# Mutating a nanobody against a VRR-NUC domain protein

The target is a VRR-NUC domain-containing protein from Micrococcaceae. Its binding site combines the N-terminal segment with nearby helices, loops and a strand.

Target sequence: MNSGRQFVSASDARQSQAAQWTEAQFQSLVIDLARRLGWRCYHTHDSRRSVPGFPDLVLVHADHGLMFRELKRANGGRVTPQQHEWLDALTNAGQNAAIWKPQHYLDGTILKELTGKKA

Starting nanobody: QVQLVESGGGLVQAGDSLRLSCAASGRTSSIEAMGWFRQAPGKERERVASIRVTTGSTDYADSVKGRFTISRDNAKRTLYLQMNTLKPEDTAVYYCAARTYDDEDYWGQGTQVTVSS

Here is the predicted structure of the unmutated complex.
């Protein structure tokens, strides 16, 4: 039995839709949602001029605080060592740092994290 | 690499409470979600509860809602399952599990919980 589906799952149709998004499309969807919910968003325009592995998004909300998010498309490869190092450093400093994938947009995880609400 | 070690299982009577612990070690920053699964003799393994590590967002199987509580101590990298009002039907081997951002799953060895009537 496939135990991996038991944590968090989306329907097969939603999973297929998420697989079609480019990284840029996913980023636009996330930024649009966050801005509608009152978050200020900073994102790297040209990652070639940034320190390797720093999260793609910094999000700030007066009531909900500060978060850092690395964005990965559905089949966008493994998390790099530099990305792990930044996520470790940020979390060890007490910051809200994690990875968002397209499935998290579709299953409501991103919305929950942006609103601070629990299921 | 992530390693998971469960503890806290045992033999109790119906109505009792029990708290399971799961210590996570290794590359724990790679963990996206953690959960508890259980398997009774002759049955398939089923999800009991899960938690998204960064937000604390939880999900529960219907059979345990209101009785079981999943939580995590982020500083200690330890996952808990508080099991209240235990029933004989809760008898199973309980497994701690973790899913990474790279969609890798890690499992503990399991801890036996036996609830006598």
């Amino acid at each position: 039995m496939n135990s991996g589906r038991q944590f968090v799952s989306a329907s097969d149709a939603r999973q297929s839709q998420a697989a079609q998004w480019t990284e840029a499309q996913f980023q636009s969807l996330v930024i649009d949602l966050a801005r509608r919910l009152g978050w200020r968003c900073y994102h790297t325009h040209d990652s070639r001029r940034s320190v390797p592995g720093f999260p793609d998004l910094v999000l700030v909300h007066a009531d909900h605080g500060l978060m850092f998010r690395e964005l990965k498309r559905a089949n966008g490869g493994r998390v790099t060592p530099q990305q792990h190092e930044w996520l470790d450093a940020l979390t060890n400093a007490g910051q809200n740092a994690a990875i968002w994938k397209p499935q998290h947009y579709l299953d409501g995880t991103i919305l929950k994290e942006l609103t601070g609400k629990k299921a | 690499q992530v390693q998971l070690v469960e503890s806290g299982g045992g033999l109790v009577q119906a109505g009792d409470s029990l708290r399971l612990s799961c210590a996570a070690s290794g590359r724990t920053s790679s963990i996206e979600a953690m959960g508890w699964f259980r398997q009774a003799p002759g049955k398939e393994r089923e999800r009991v509860a899960s938690i998204r590590v960064t937000t604390g967002s939880t999900d529960y199987a219907d059979s345990v809602k209101g009785r079981f509580t999943i939580s995590r101590d982020n500083a200690k990298r330890t996952l808990y399952l508080q099991m209240n009002t235990l029933k004989p039907e809760d008898t199973a081997v309980y497994y701690c599990a973790a899913r990474t951002y790279d969609d890798e799953d890690y499992w503990g060895q399991g801890t036996q919980v036996t609830v006598s009537s």

Numbering is sequential along each chain, with no antibody scheme. Nothing here is measured in a lab: structures and outcomes alike are computed. Each step mutates the running best, initially the starting nanobody.

## Step 1: aspartate in place of Glu32

With aspartate in place of Glu32, predicted binding is about equivalent. Either acid at this CDR1 position hydrogen-bonds to target His104, so the shorter reach seems sufficient here. The starting design stays.

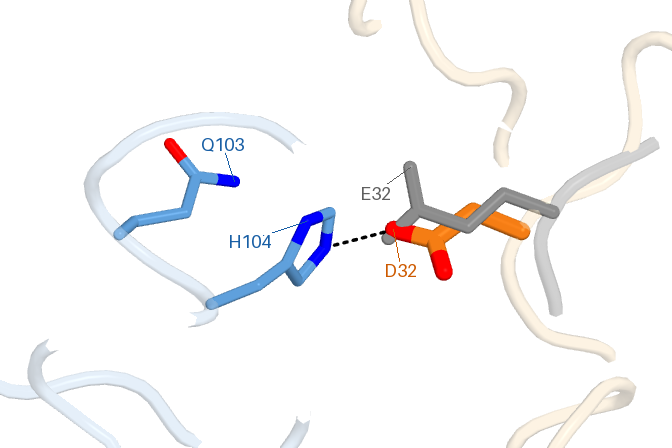
Aspartate replacing Glu32 near target Gln103 and His104, with the old side chain gray, the new one orange and target residues blue. Only one of the repeated predictions is pictured each time, with dashes for its possible hydrogen bonds; the text follows the consensus of the predictions, so the two can differ.

## Step 2: aspartate in place of Glu104

For aspartate in place of Glu104, the prediction is better binding. This CDR3 position keeps its salt bridge to target Arg78. Elsewhere, binder Glu32, Ser57 and Asp102 gain polar contacts with target Lys101, Lys112 and Lys72, respectively, so the shorter acid may help the whole interface settle. Asp104 carries forward.

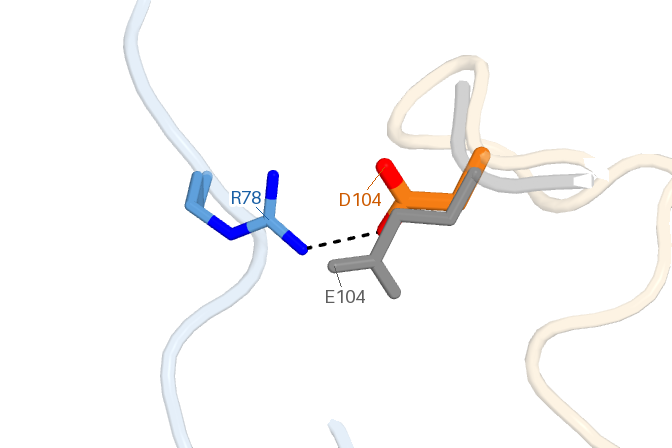
Aspartate replacing Glu104, with target Arg78.

## Step 3: threonine in place of Tyr101

Taken alone, threonine in place of Tyr101 is expected to bind far less tightly than the running best. This CDR3 tyrosine rests against target Ile99 and makes a backbone hydrogen bond to target Lys101. The mutant cannot be placed reliably. Threonine could make the same backbone bond, so the missing ring is the likelier problem.

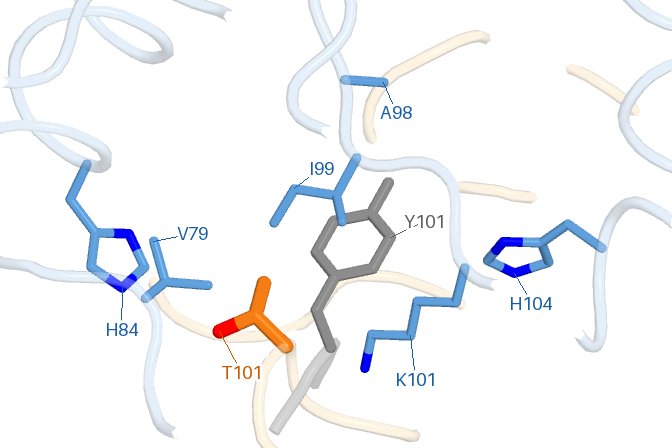
Threonine replacing Tyr101 near target Ile99, Lys101 and His104.

## Step 4: tyrosine in place of Arg99, glycine in place of Tyr101

With tyrosine in place of Arg99 and glycine in place of Tyr101, modelled binding is far worse. In CDR3, Arg99 lies against target Phe7 and Val8, while glycine leaves no side chain to cover target Ile99. No dependable binding arrangement emerges, and the two effects cannot be separated.

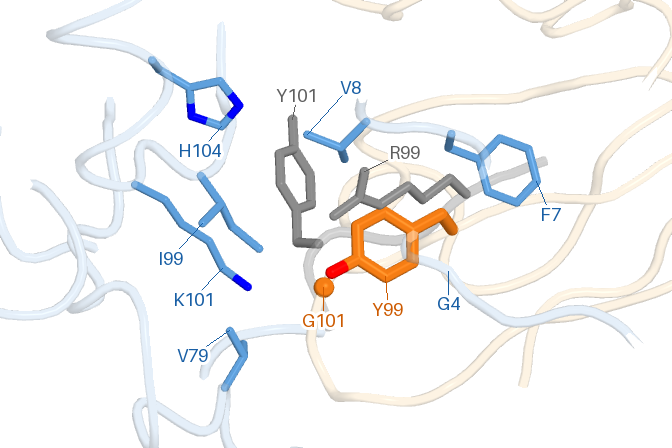
Tyrosine replacing Arg99 and glycine replacing Tyr101, near target Phe7, Val8 and Ile99.

## Step 5: aspartate in place of Ser57, isoleucine in place of Tyr101

Together, aspartate in place of Ser57 and isoleucine in place of Tyr101 are a large predicted setback. Ser57, in CDR2, hydrogen-bonds to target Lys112, but the mutant's placement is too uncertain to read contacts. Isoleucine is hydrophobic without tyrosine's flat face, though either mutation could be responsible.

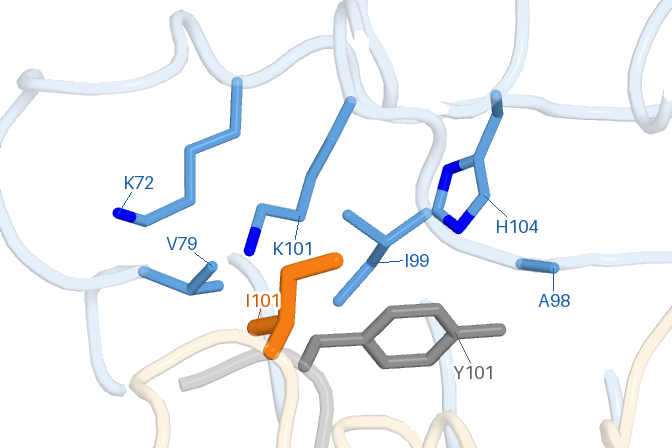
Isoleucine replacing Tyr101 near target Val79, Ile99 and Lys101.

## Step 6: arginine in place of Gly56, histidine in place of Tyr101

Arginine in place of Gly56 plus histidine in place of Tyr101 computes as far worse, again without a trustworthy placement. Gly56, in CDR2, has no lasting target contact. Histidine's smaller, more polar ring may suit target Ile99 poorly, but the arginine confounds that reading. Tyr101 stays.

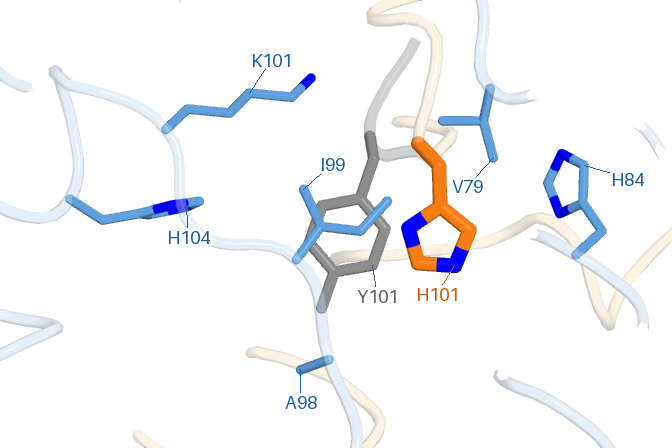
Histidine replacing Tyr101 near target Ile99, Lys101 and His104.

## Step 7: aspartate in place of Glu32

The predicted call on aspartate in place of Glu32, now alongside Asp104, is worse. Glu32 here bridges to target Lys101 and hydrogen-bonds to His104, whereas aspartate only grazes His104. The binder shifts, weakening its contact with target Leu87, Asp88 and Glu113. Unlike in step 1, reach seems to matter, so Glu32 stays.

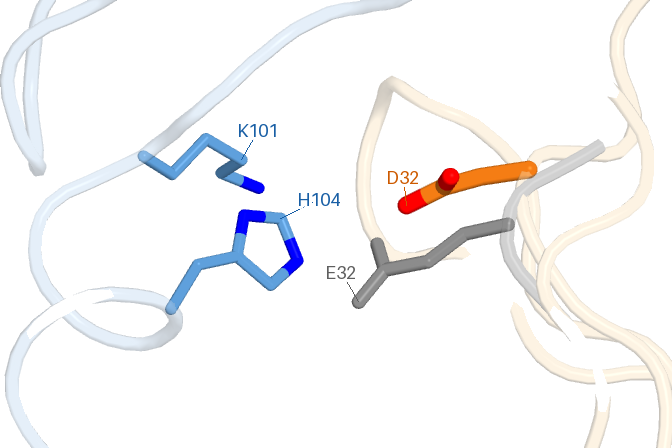
Aspartate replacing Glu32, with target Lys101 and His104.

## Step 8: aspartate in place of Ser57

On its own, aspartate in place of Ser57 may well bind more tightly, going by the prediction. Serine's hydrogen bond to target Lys112 becomes a salt bridge with close packing, a natural fit for a positive side chain. Asp57 carries forward, and the trouble in step 5 now points toward the isoleucine.

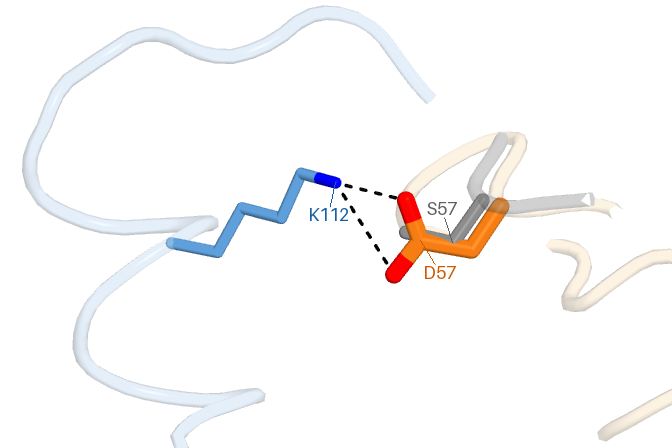
Aspartate replacing Ser57, with target Lys112.

## Step 9: serine in place of Arg52

The variant with serine in place of Arg52 performs far worse in the prediction. This CDR2 arginine hydrogen-bonds to target His104, while serine holds no consistent contact, probably because it is too short. Arg52 stays.

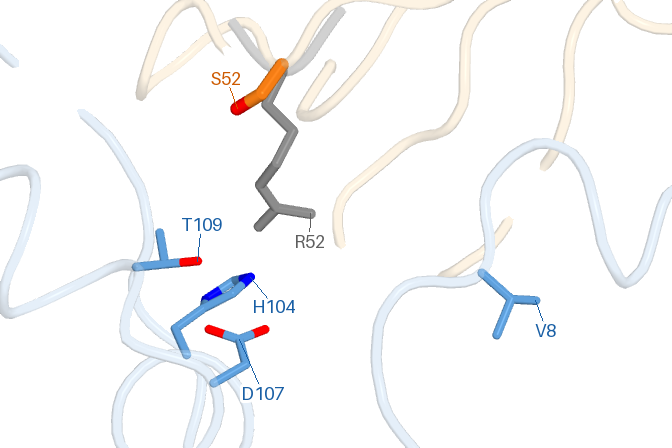
Serine replacing Arg52 near target His104, Asp107 and Thr109.

## Step 10: leucine in place of Ser29

Introducing leucine in place of Ser29 is a major setback for predicted binding. This CDR1 serine nestles against target Leu87 and Asp88, hydrogen-bonding to the latter. Leucine adds bulk without a hydroxyl, and the mutant finds no convincing placement.

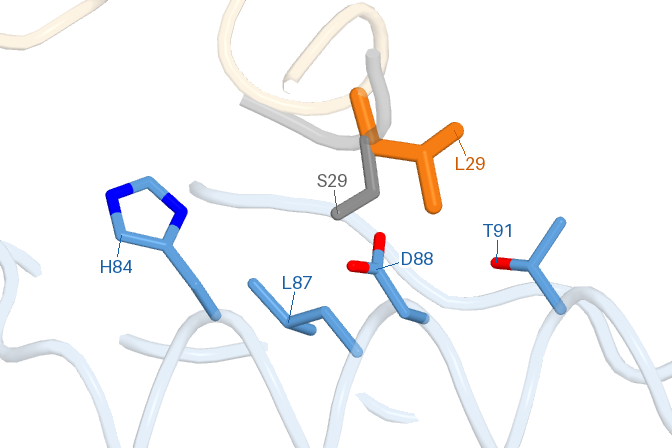
Leucine replacing Ser29 near target Leu87 and Asp88.

## Step 11: tyrosine in place of Ser29, lysine in place of Arg99

Tyrosine in place of Ser29 with lysine in place of Arg99 comes out far worse computationally. Lysine still meets target Phe7. Tyrosine touches more of the target, but hydrogen-bonds to His84 instead of Asp88. The binder shifts, and its Asp102 loses target Lys72, Arg78 and Val79. The ring may displace the binder, though lysine could contribute.

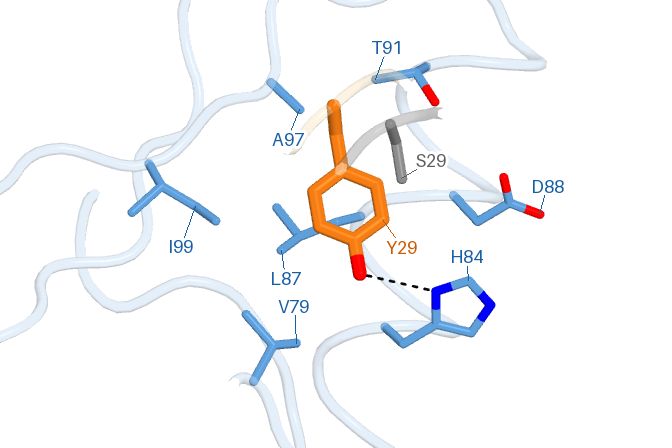
Tyrosine replacing Ser29 near target His84, Leu87 and Asp88.

## Step 12: tyrosine in place of Asp57

For tyrosine in place of Asp57, the forecast is much weaker binding. The ring still contacts target Lys112 but cannot form a salt bridge. New bonds from binder Arg52 to target Ile99 and Glu113 apparently do not compensate. Asp57 stays.

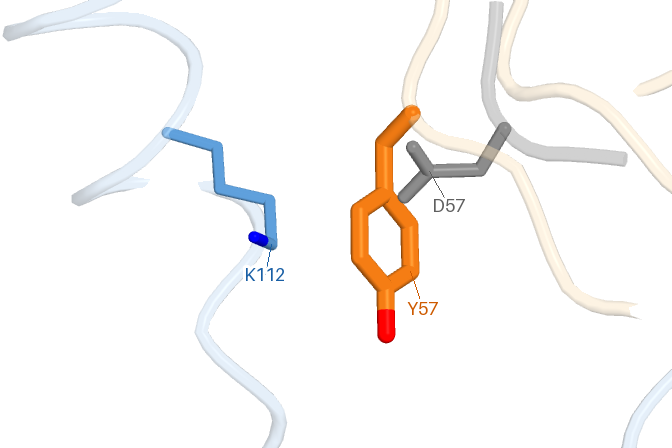
Tyrosine replacing Asp57, with target Lys112.

## Step 13: leucine in place of Thr54

By itself, leucine in place of Thr54 is predicted to bind far less tightly. This CDR2 threonine hydrogen-bonds to target Glu113. Leucine touches Ala98 and Glu113 but offers the carboxylate no donor, which plausibly explains the drop. Thr54 stays.

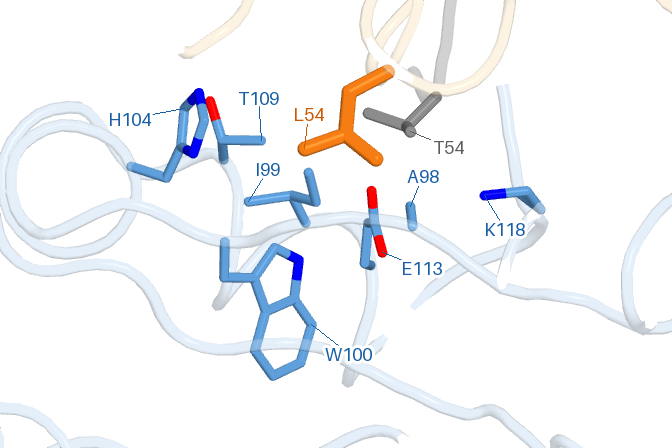
Leucine replacing Thr54 near target Ala98 and Glu113.

## Step 14: phenylalanine in place of Ser29

With phenylalanine in place of Ser29, the modelled design performs far worse. The ring leans on target His84, giving up serine's contacts with Leu87 and Asp88. Binder Arg27 also loses His84, and framework Arg77 loses target Asn92, suggesting that the bulk disturbs its surroundings.

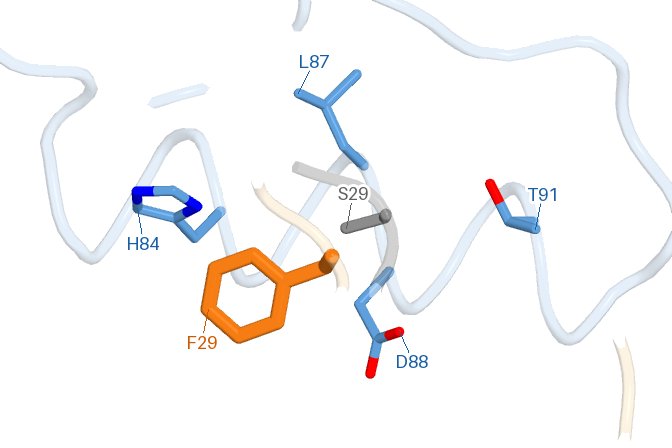
Phenylalanine replacing Ser29 near target His84, Leu87 and Asp88.

## Step 15: phenylalanine in place of Ala33, histidine in place of Arg99

Introduced together, phenylalanine in place of Ala33 and histidine in place of Arg99 are a predicted improvement. Both original residues touch target Phe7. In CDR1, Phe33 extends that contact to Val8, while His99 adds Ser3 and Gly4, hydrogen-bonding to the Gly4 backbone. Fuller coverage of this segment may outweigh salt bridges lost to target Lys72 and Lys101. Both mutations carry forward, with neither separately credited.

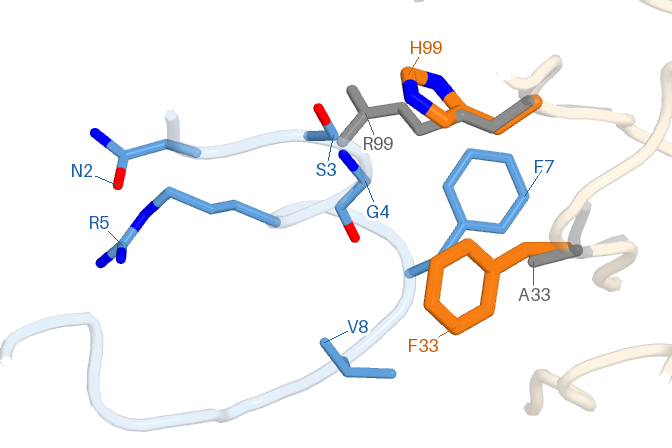
Phenylalanine replacing Ala33 and histidine replacing Arg99, near target Ser3, Gly4, Phe7 and Val8.

## Step 16: phenylalanine in place of Ser29

In this background, phenylalanine in place of Ser29 computes as far worse. The ring contacts target His84, Leu87, Asp88 and Thr91, but serine's side-chain and backbone hydrogen bonds to Asp88 both disappear. Broader contact seems a poor substitute, and Ser29 stays.

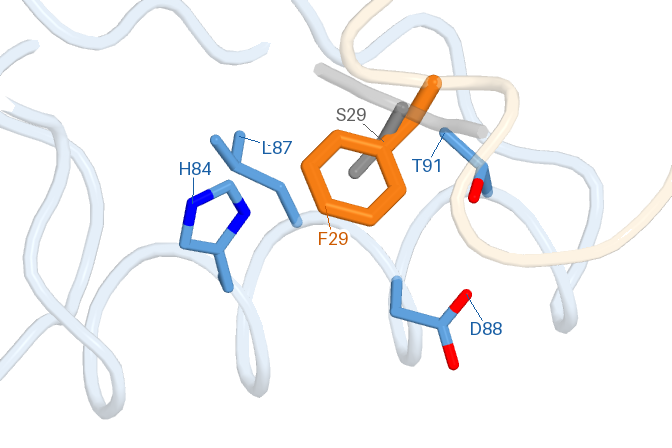
Phenylalanine replacing Ser29 near target His84, Leu87, Asp88 and Thr91.

## What this target wants from a binder

The overall best comes from step 15 and carries Phe33, Asp57, His99 and Asp104. Its predicted binding is far better than the start's, with moderate confidence in the modelled interface.

Final nanobody: QVQLVESGGGLVQAGDSLRLSCAASGRTSSIEFMGWFRQAPGKERERVASIRVTTGDTDYADSVKGRFTISRDNAKRTLYLQMNTLKPEDTAVYYCAAHTYDDDDYWGQGTQVTVSS

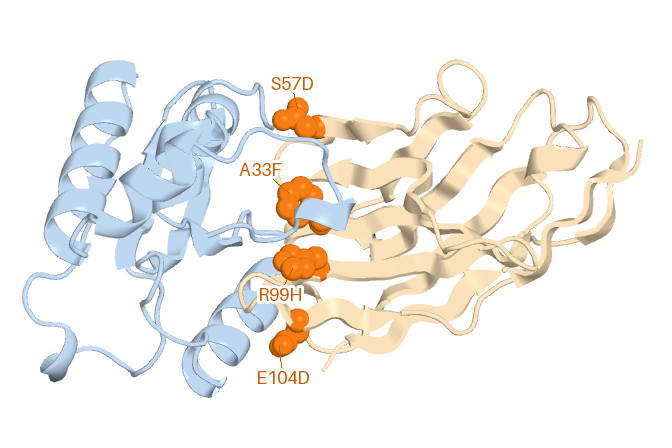
The final complex, with the target pale blue, the binder pale orange and side chains that differ from the start as orange spheres.

The predictions favor enclosing target Phe7 and its neighbors with binder Phe33 and His99, supported by framework Phe37, and keeping binder Tyr101 against target Ile99. They also favor matched acids: Asp57 for target Lys112, Asp104 for target Arg78, and the longer Glu32 near target His104. Small hydroxyl side chains suit the target's acids, with Ser29 at Asp88 and Thr54 at Glu113, while binder position 52 appears to need arginine's reach toward His104.

On the same evidence, avoid bulk at binder position 29, shortening Arg52, replacing Tyr101, or trading the polar bonds at 54 and 57 for hydrophobic contact.